User: A phenylalanine in a loop of my target, a pyridoxamine 5'-phosphate oxidase family protein from Ideonella, meets side chains from across a minibinder's sheet. How do replacements there and elsewhere fare?

Target: MTEDVAPTQAITLGESILTLMARPISVIVGSSDAAGQPHLIRAVGFAWDADRARVSVYVPEHGREPVLEDLRRRGWVAVVLSEPSTHASVQLKGRDALVEPATAEDLAHVAQGVEHFADELEGIGFSRELAHALKSTQAAPVWAVRFTPTQAWEQTPGPRAGTRLDPAGGAA

Starting binder: RKVKVRALILTLYVRKYDDGDFDLDVVSLSIIEIESDSDSEEAVYEKIRRVLGNQPVTIIAYERID

Predicted starting complex, target first:
């Protein structure tokens, strides 16, 4: 008999991931439907709750959003965190994602993140107004997709891309 | 008239598995400048795809620069 629960157990996020999460990153959220078709959306913000070991990513719903439909069916989520100025990138995965209406605290995280991201975009040659346009939540409900990471992968382009950042097996 | 656009693009490869799991592999994160038929996201996306040989890309950001 094997202890096959380890790949789905929560991981401890290492210092490199926590440092990246404190930077003005872009966030892409991925999901898959019942037929295995993947869907992607840009999040308008994110937050890390260290006390609960939970990631929240904030997704606006401007109409039908397949990512939200997928995650409501099955909470298998992947997110890519990327800092545009350095290209530093990490994939986090979880299998317990819940889709909840954003709270006022969630929306405050979005607003703060917009200003942080505007500084990043300006530093690499884009206008600050672009950050506000890309992360606008006006006239759309915002949903919090909350999950506990069970895998982390280095995704910075280079020789370490695709290596696992959490210990193999998780629970050992 | 054509418009000049600067785009920040993330090229992702979506790796699908038999059990419905998947991974998002980052291939590149880059800034490119292109000429597009208009400043609509659809026109910009189609131009980028033609330039990059139909590779899967995600536009993180773009703006008109002319």
């Amino acid at each position: 008999m094997t202890e096959d629960v380890a790949p789905t157990q929560a991981i401890t996020l290492g210092e490199s991931i926590l440092t990246l999460m404190a930077r003005p990153i872009s966030v892409i959220v991925g999901s898959s439907d019942a037929a295995g078709q993947p869907h992607l959306i840009r999040a308008v913000g994110f937050a890390w709750d260290a006390d609960r070991a939970r990631v929240s990513v904030y997704v606006p719903e401007h109409g039908r959003e397949p990512v939200l439909e997928d995650l409501r069916r099955r909470g298998w989520v992947a997110v890519v965190l990327s800092e545009p100025s350095t290209h530093a990138s990490v994939q986090l995965k979880g299998r317990d994602a819940l889709v909840e209406p954003a709270t006022a605290e969630d929306l405050a995280h979005v607003a703060q993140g917009v200003e942080h991201f505007a500084d990043e975009l300006e530093g690499i040659g884009f206008s600050r107004e672009l950050a506000h346009a890309l992360k606008s939540t006006q006239a759309a409900p915002v949903w919090a997709v909350r999950f506990t990471p069970t895998q982390a992968w280095e995704q910075t382009p280079g020789p370490r891309a695709g290596t696992r950042l959490d210990p193999a097996g998780g629970a050992a | 008239r054509k418009v000049k656009v600067r785009a920040l693009i993330l090229t992702l490869y979506v790796r699908k598995y038999d059990d419905g799991d998947f991974d998002l592999d980052v291939v590149s994160l880059s800034i490119i400048e292109i000429e597009s038929d208009s400043d609509s996201e659809e026109a910009v996306y189609e131009k980028i795809r033609r330039v990059l040989g139909n590779q899967p890309v995600t536009i993180i950001a773009y703006e008109r620069i002319d």

Model: That residue is the target's F126. The binder's second strand also runs along the target's sheet, hydrogen bonding to Q91 and K93. All structures and outcomes here are computed predictions, untested by experiment. Each candidate is compared with the baseline, the best design so far, and replacements always refer to the binder.

User: What does I59M/E63I do?

Model: It ranks far lower. Both positions lie in the binder's third strand. E63 hydrogen bonds to the side chain and backbone of target S127, which isoleucine's side chain cannot do, leaving only packing on F126. M59 also loses the backbone bond to target R42. Either loss could be responsible.

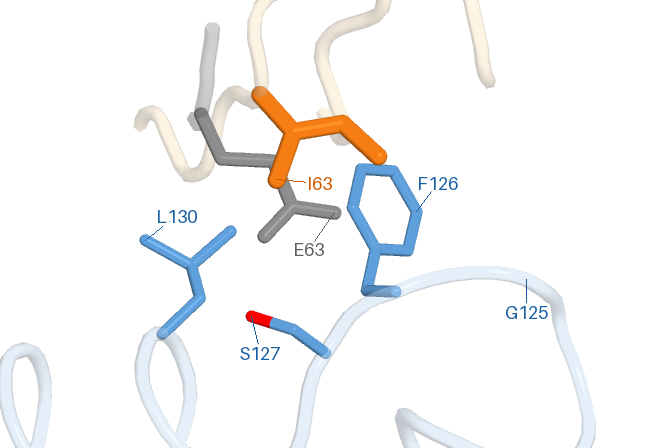
E63I is shown near target F126, S127 and L130, with the old side chain gray, the new one orange and target residues blue. Each close-up shows one of several predicted models, with close polar atoms joined by dashes; the text goes by what most predictions agree on, which may be fewer bonds.

User: And A7K/L29Q?

Model: This candidate ranks much worse, with no reliable placement on the target. In the baseline, A7 only grazes target F126, while L29 rests against P84 and H87. Polar glutamine may suit that ring-lined patch poorly, but there are no new contacts to check.

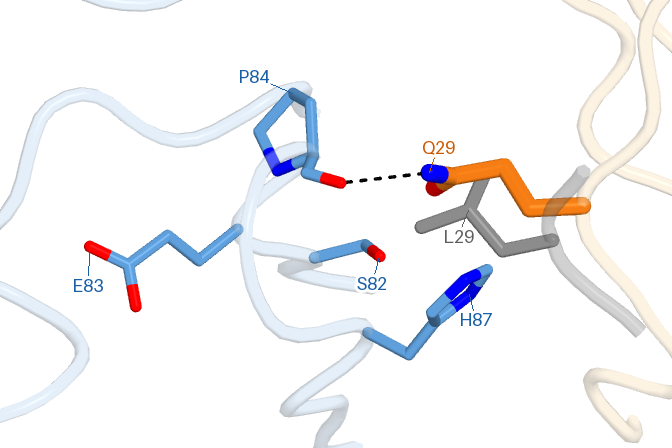
L29Q is shown beside target S82, P84 and H87.

User: How about R6V/L10F, in the first strand?

Model: It underperforms in silico by a wide margin. Valine still touches target F126 but lacks arginine's hydrogen bond to the G125 backbone. F10 reaches target I28 and S82 more fully than leucine, yet binder L29 loses its backbone bond to H87. The added packing apparently cannot compensate.

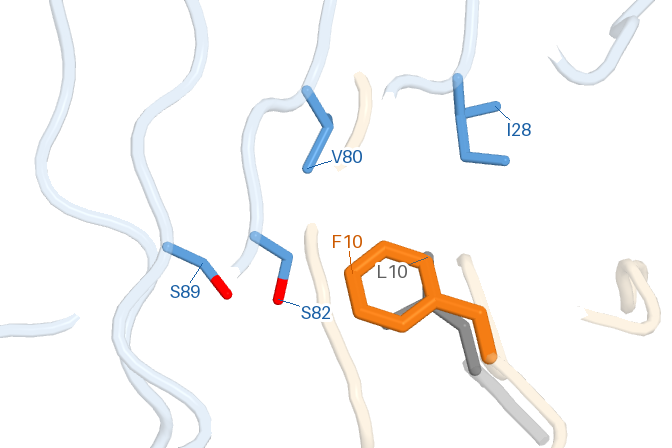
L10F is shown among target I28, V80, S82 and S89.

User: What happens with R6E/Y62Q?

Model: The ranking falls sharply. E6 makes no lasting target contact, giving up both G125 and F126, while position 62 only brushes the target as either residue. That points toward position 6, whose new carboxylate cannot donate a hydrogen bond to a backbone carbonyl.

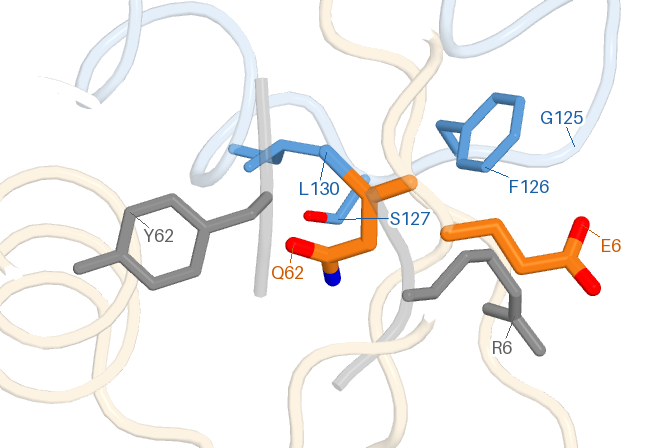
R6E and Y62Q are shown near target G125, F126, S127 and L130.

User: And R6E/V26P?

Model: It ranks lower. E6 touches target F126 here, but the G125 bond is again missing. In the second strand, proline packs against target V80 and Q155 while losing valine's contact with P157 and its backbone bond to Q155. Proline has no amide hydrogen, which generally hinders strand pairing.

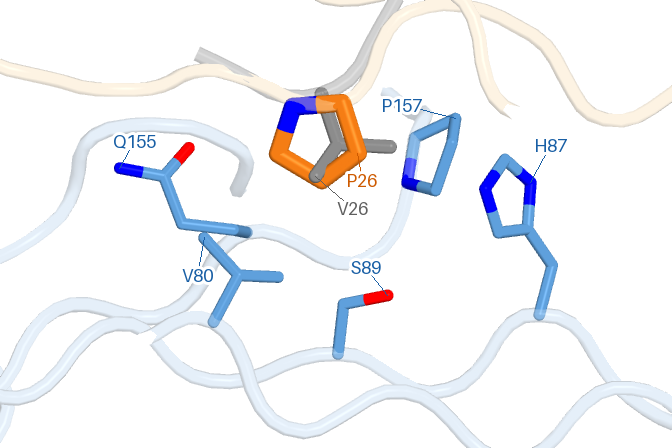
V26P is shown with target V80, Q155 and P157.

User: What about D21T/F22M, earlier in that strand?

Model: The pair ranks worse. Neutral threonine stays against target W76 but forfeits aspartate's salt bridges to K93 and R95. Methionine still covers target G30, S31 and S32, trading A78 for P38. Lost charge pairing and the lost flat ring are both plausible causes.

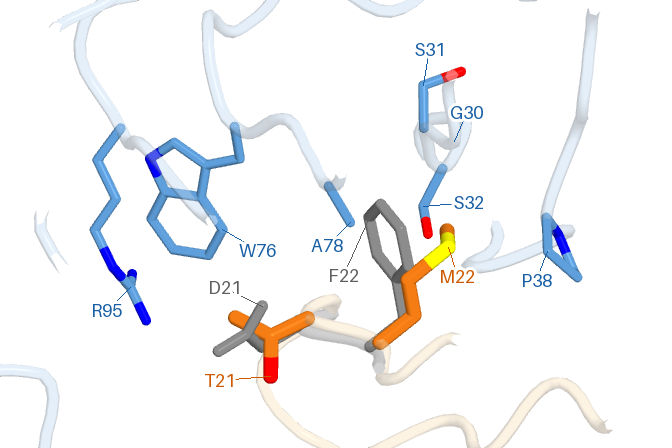
F22M and D21T are shown with target G30, S32, W76, A78 and R95.

User: How does R6Y/A61L fare?

Model: It ranks far below the baseline, and the prediction settles on no dependable complex. Tyrosine replaces the arginine that bonds to target G125, and leucine adds bulk where alanine meets L130. Crowding is possible, though no contacts are available to confirm it.

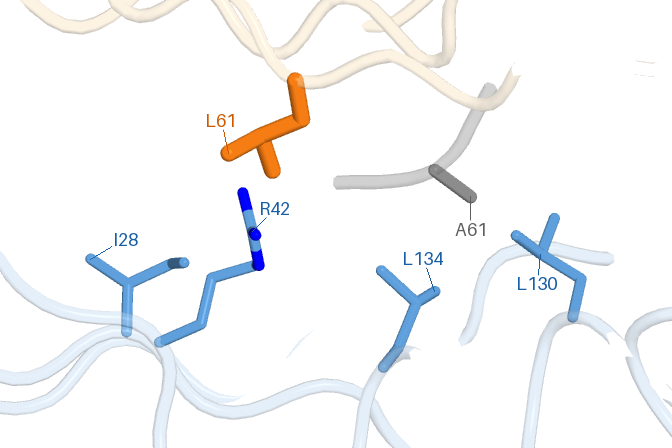
A61L is laid onto the baseline's pose near target I28, R42, L130 and L134.

User: And L24A/I59T?

Model: This one underperforms heavily in silico. A24 keeps the backbone bond to target Q91 but is too short for the hydrophobic patch of L40, A78 and V80 that leucine covers. T59 still hydrogen bonds to target R42 and adds contact with I28, so the uncovered patch seems the likelier cause.

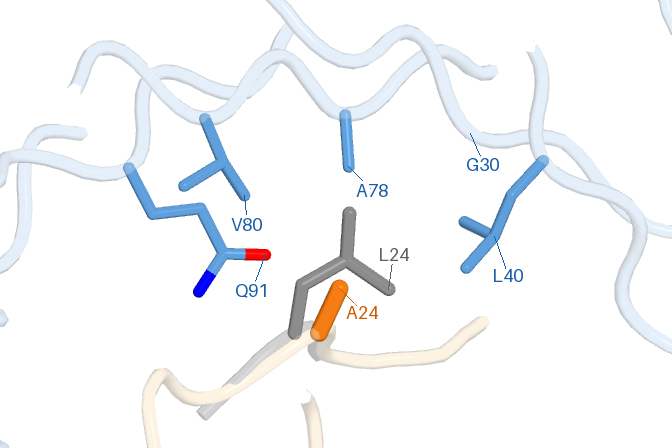
L24A is shown facing target L40, A78, V80 and Q91.

User: What does R6K/L29M give?

Model: It ranks higher and becomes the baseline. Lysine preserves the positive charge, the bond to target G125 and the packing on F126. Methionine keeps target P84 and H87 and also reaches S82, though its backbone bond to H87 is not seen in this prediction. A flexible nonpolar chain may fit this patch better, but neither replacement is tested alone.

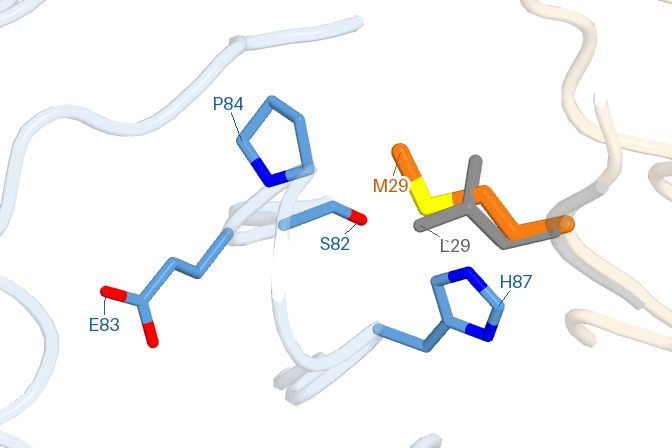
L29M is shown beside target S82, P84 and H87.

User: With those in place, what about L24M/D25A?

Model: That ranks worse. M24 retains leucine's contacts and extends to target G30 and V79, but alanine drops the hydrogen bond from D25 to target Q155. The lost bond may outweigh the wider packing, or methionine may simply fit less well.

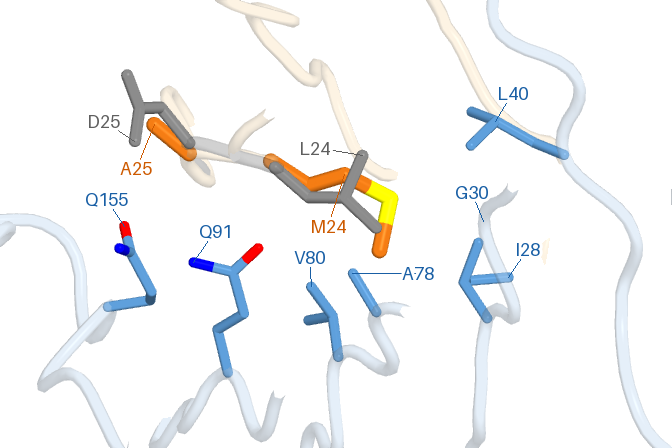
L24M and D25A are shown with target G30, L40, A78, V80 and Q155.

User: And K6W/D25G?

Model: The candidate underperforms in silico. Tryptophan lies against target F126 without lysine's bond to G125. Glycine loses the bond to target Q155, and neighboring binder V26 loses its own backbone bond there. Glycine's flexibility may loosen this stretch of strand.

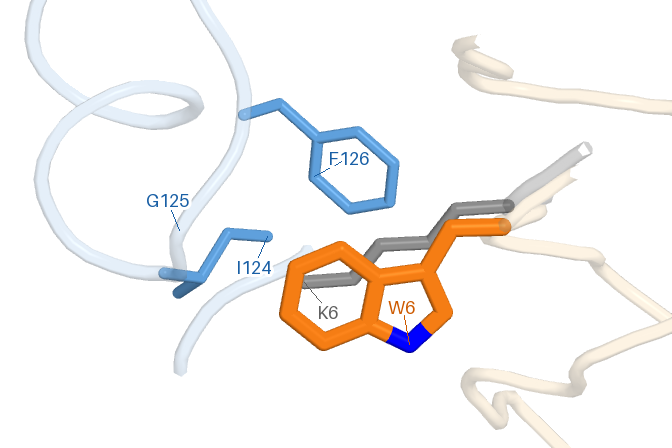
K6W is shown near target I124, G125 and F126.

User: How about T58Y/I60W, in the third strand?

Model: It ranks lower. Both rings broaden their contacts: Y58 adds target L40 and a bond to the R42 backbone, while W60 adds I28, R42, F117 and L134. Elsewhere, binder L8 and M29 leave target P84, and V26 leaves P157. The bulk may shift the binder away from its other contacts.

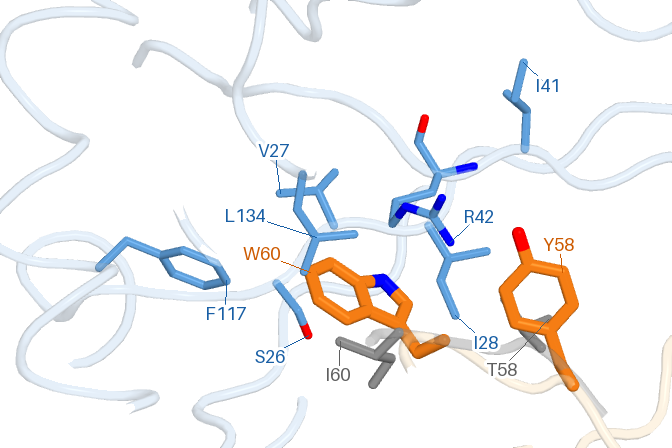
I60W and T58Y are shown with target I28, R42, F117 and L134.

User: What happens with V26I/E63V?

Model: It ranks much worse. I26 keeps the backbone bond to target Q155 but loses P157. V63 touches only target F126, giving up L130 and the bonds to S127, and binder K6 loses its bond to G125. As with E63I, a nonpolar side chain seems ill suited to that loop.

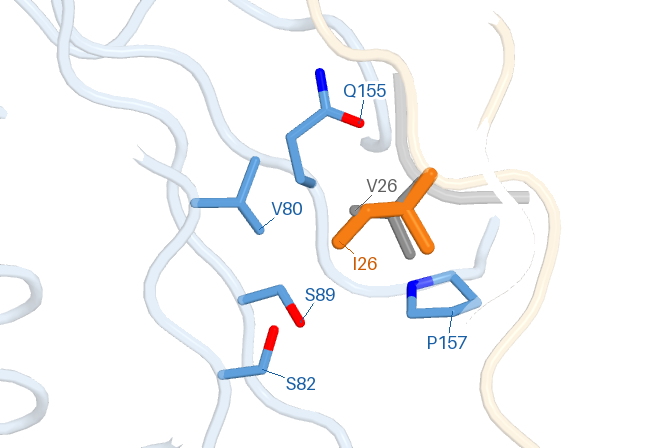
V26I is shown with target V80, Q155 and P157.

User: And S28E/T58M?

Model: This outperforms the baseline in silico and is carried forward. Where threonine touches only target I28, methionine spans I28, L40 and I41, and binder A61 now meets L121. Position 28 of the binder just skims target P157 before and after. The longer, pliable hydrophobic side chain is the visible explanation, although E28 may contribute.

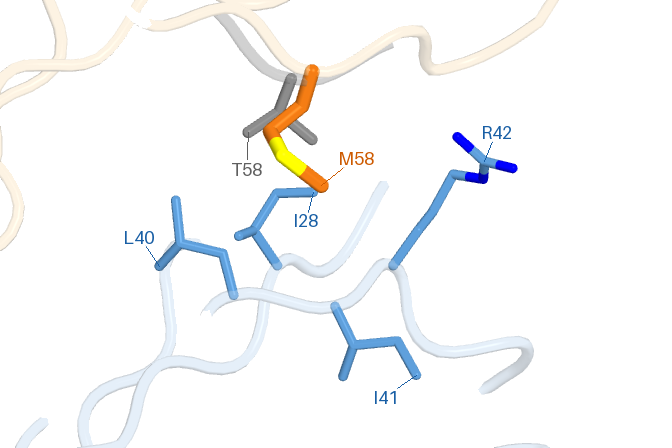
T58M is shown against target I28, L40, I41 and R42.

User: What about Y17L/D23N?

Model: It ranks about level, so the baseline stays. Binder position 17 has little target contact either way. Asparagine exchanges aspartate's bond to target Q91 and salt bridge with K93 for a hydrogen bond to K93 and packing on W153. A neutral polar group appears workable here.

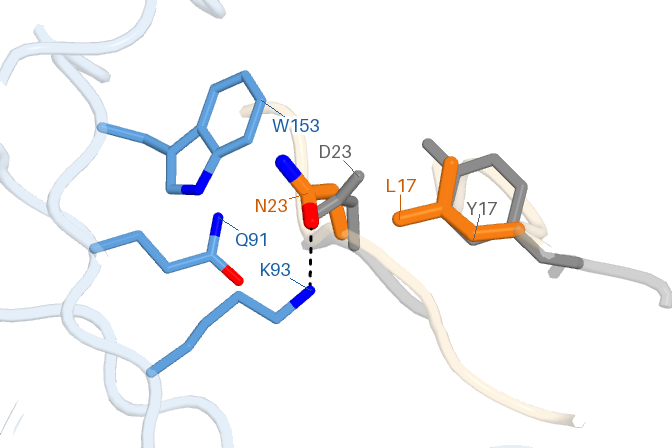
D23N and Y17L are shown near target Q91, K93 and W153.

User: How does L8S/F22W do?

Model: It ranks far worse. Small, polar serine stays near target F126 but loses leucine's contact with P84. Tryptophan keeps phenylalanine's contacts, adding target V77 and a hydrogen bond to S32. Lost hydrophobic cover at position 8 is a reasonable suspect, though the larger ring could also cause strain.

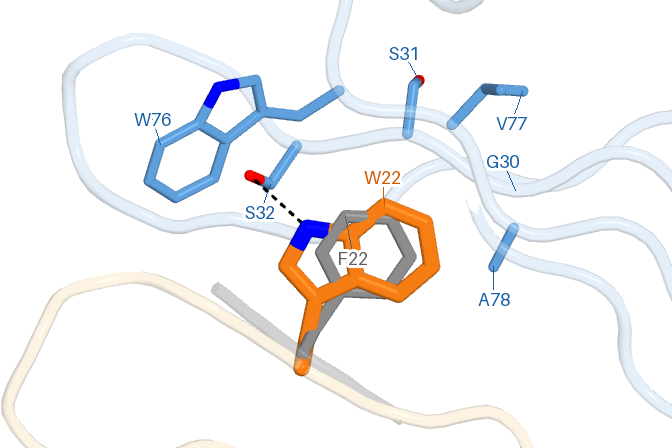
F22W is shown with target G30, S31, S32, V77 and A78.

User: And V26L/E41L?

Model: The result is a lower ranking. L26 retains the backbone bond to target Q155 but no longer packs against it or P157. In the binder's helix, uncharged L41 loses the salt bridge to target R42 and makes no stable contact instead. Both losses may count.

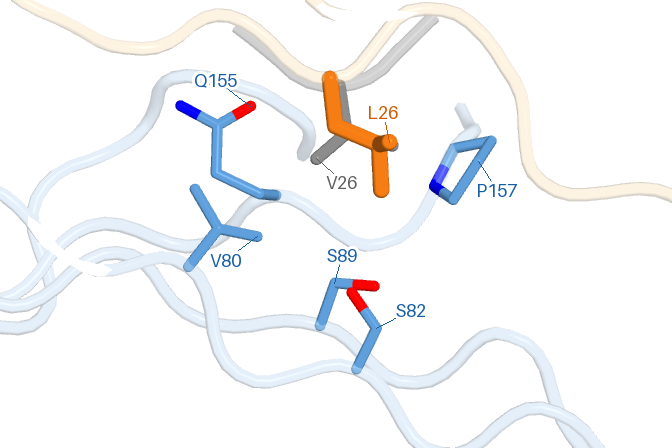
V26L is shown with target V80, Q155 and P157.

User: Which design comes out best, and what does this target want?

Model: The best carries R6K/S28E/L29M/T58M and ranks far higher than the start, with a confidently predicted interface.

Its sequence is: RKVKVKALILTLYVRKYDDGDFDLDVVEMSIIEIESDSDSEEAVYEKIRRVLGNQPVMIIAYERID

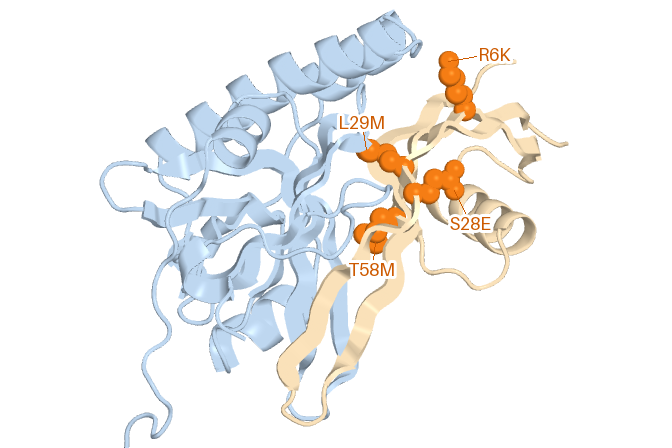
The final complex shows the target in pale blue and the binder in pale orange, with side chains that differ from the start as orange spheres.

Because the replacements come in pairs, preferences at single positions are inferences. The predictions favor a second strand that hydrogen bonds along the target's sheet and covers its nonpolar patches: binder F22 over target G30 to S32 and A78, L24 on L40, A78 and V80, and a compact V26 against P157, a contact that proline, isoleucine and leucine all lose. They also favor flexible methionines at binder position 29, beside target P84 and H87, and position 58, across I28, L40 and I41.

Around target F126, the preferred design combines hydrophobic packing from binder L8 with polar anchors: a long, positive side chain at 6 for the G125 backbone, and glutamate at 63 for S127. Other acidic binder residues look worth keeping, with D21 facing target K93 and R95, D25 facing Q155, and E41 facing R42, while position 23 tolerates asparagine.

The predictions argue against stripping out those polar anchors, shrinking L8 or L24, or placing large rings at both 58 and 60. Extra contact in one spot often comes with losses elsewhere, so it does not by itself promise stronger predicted binding.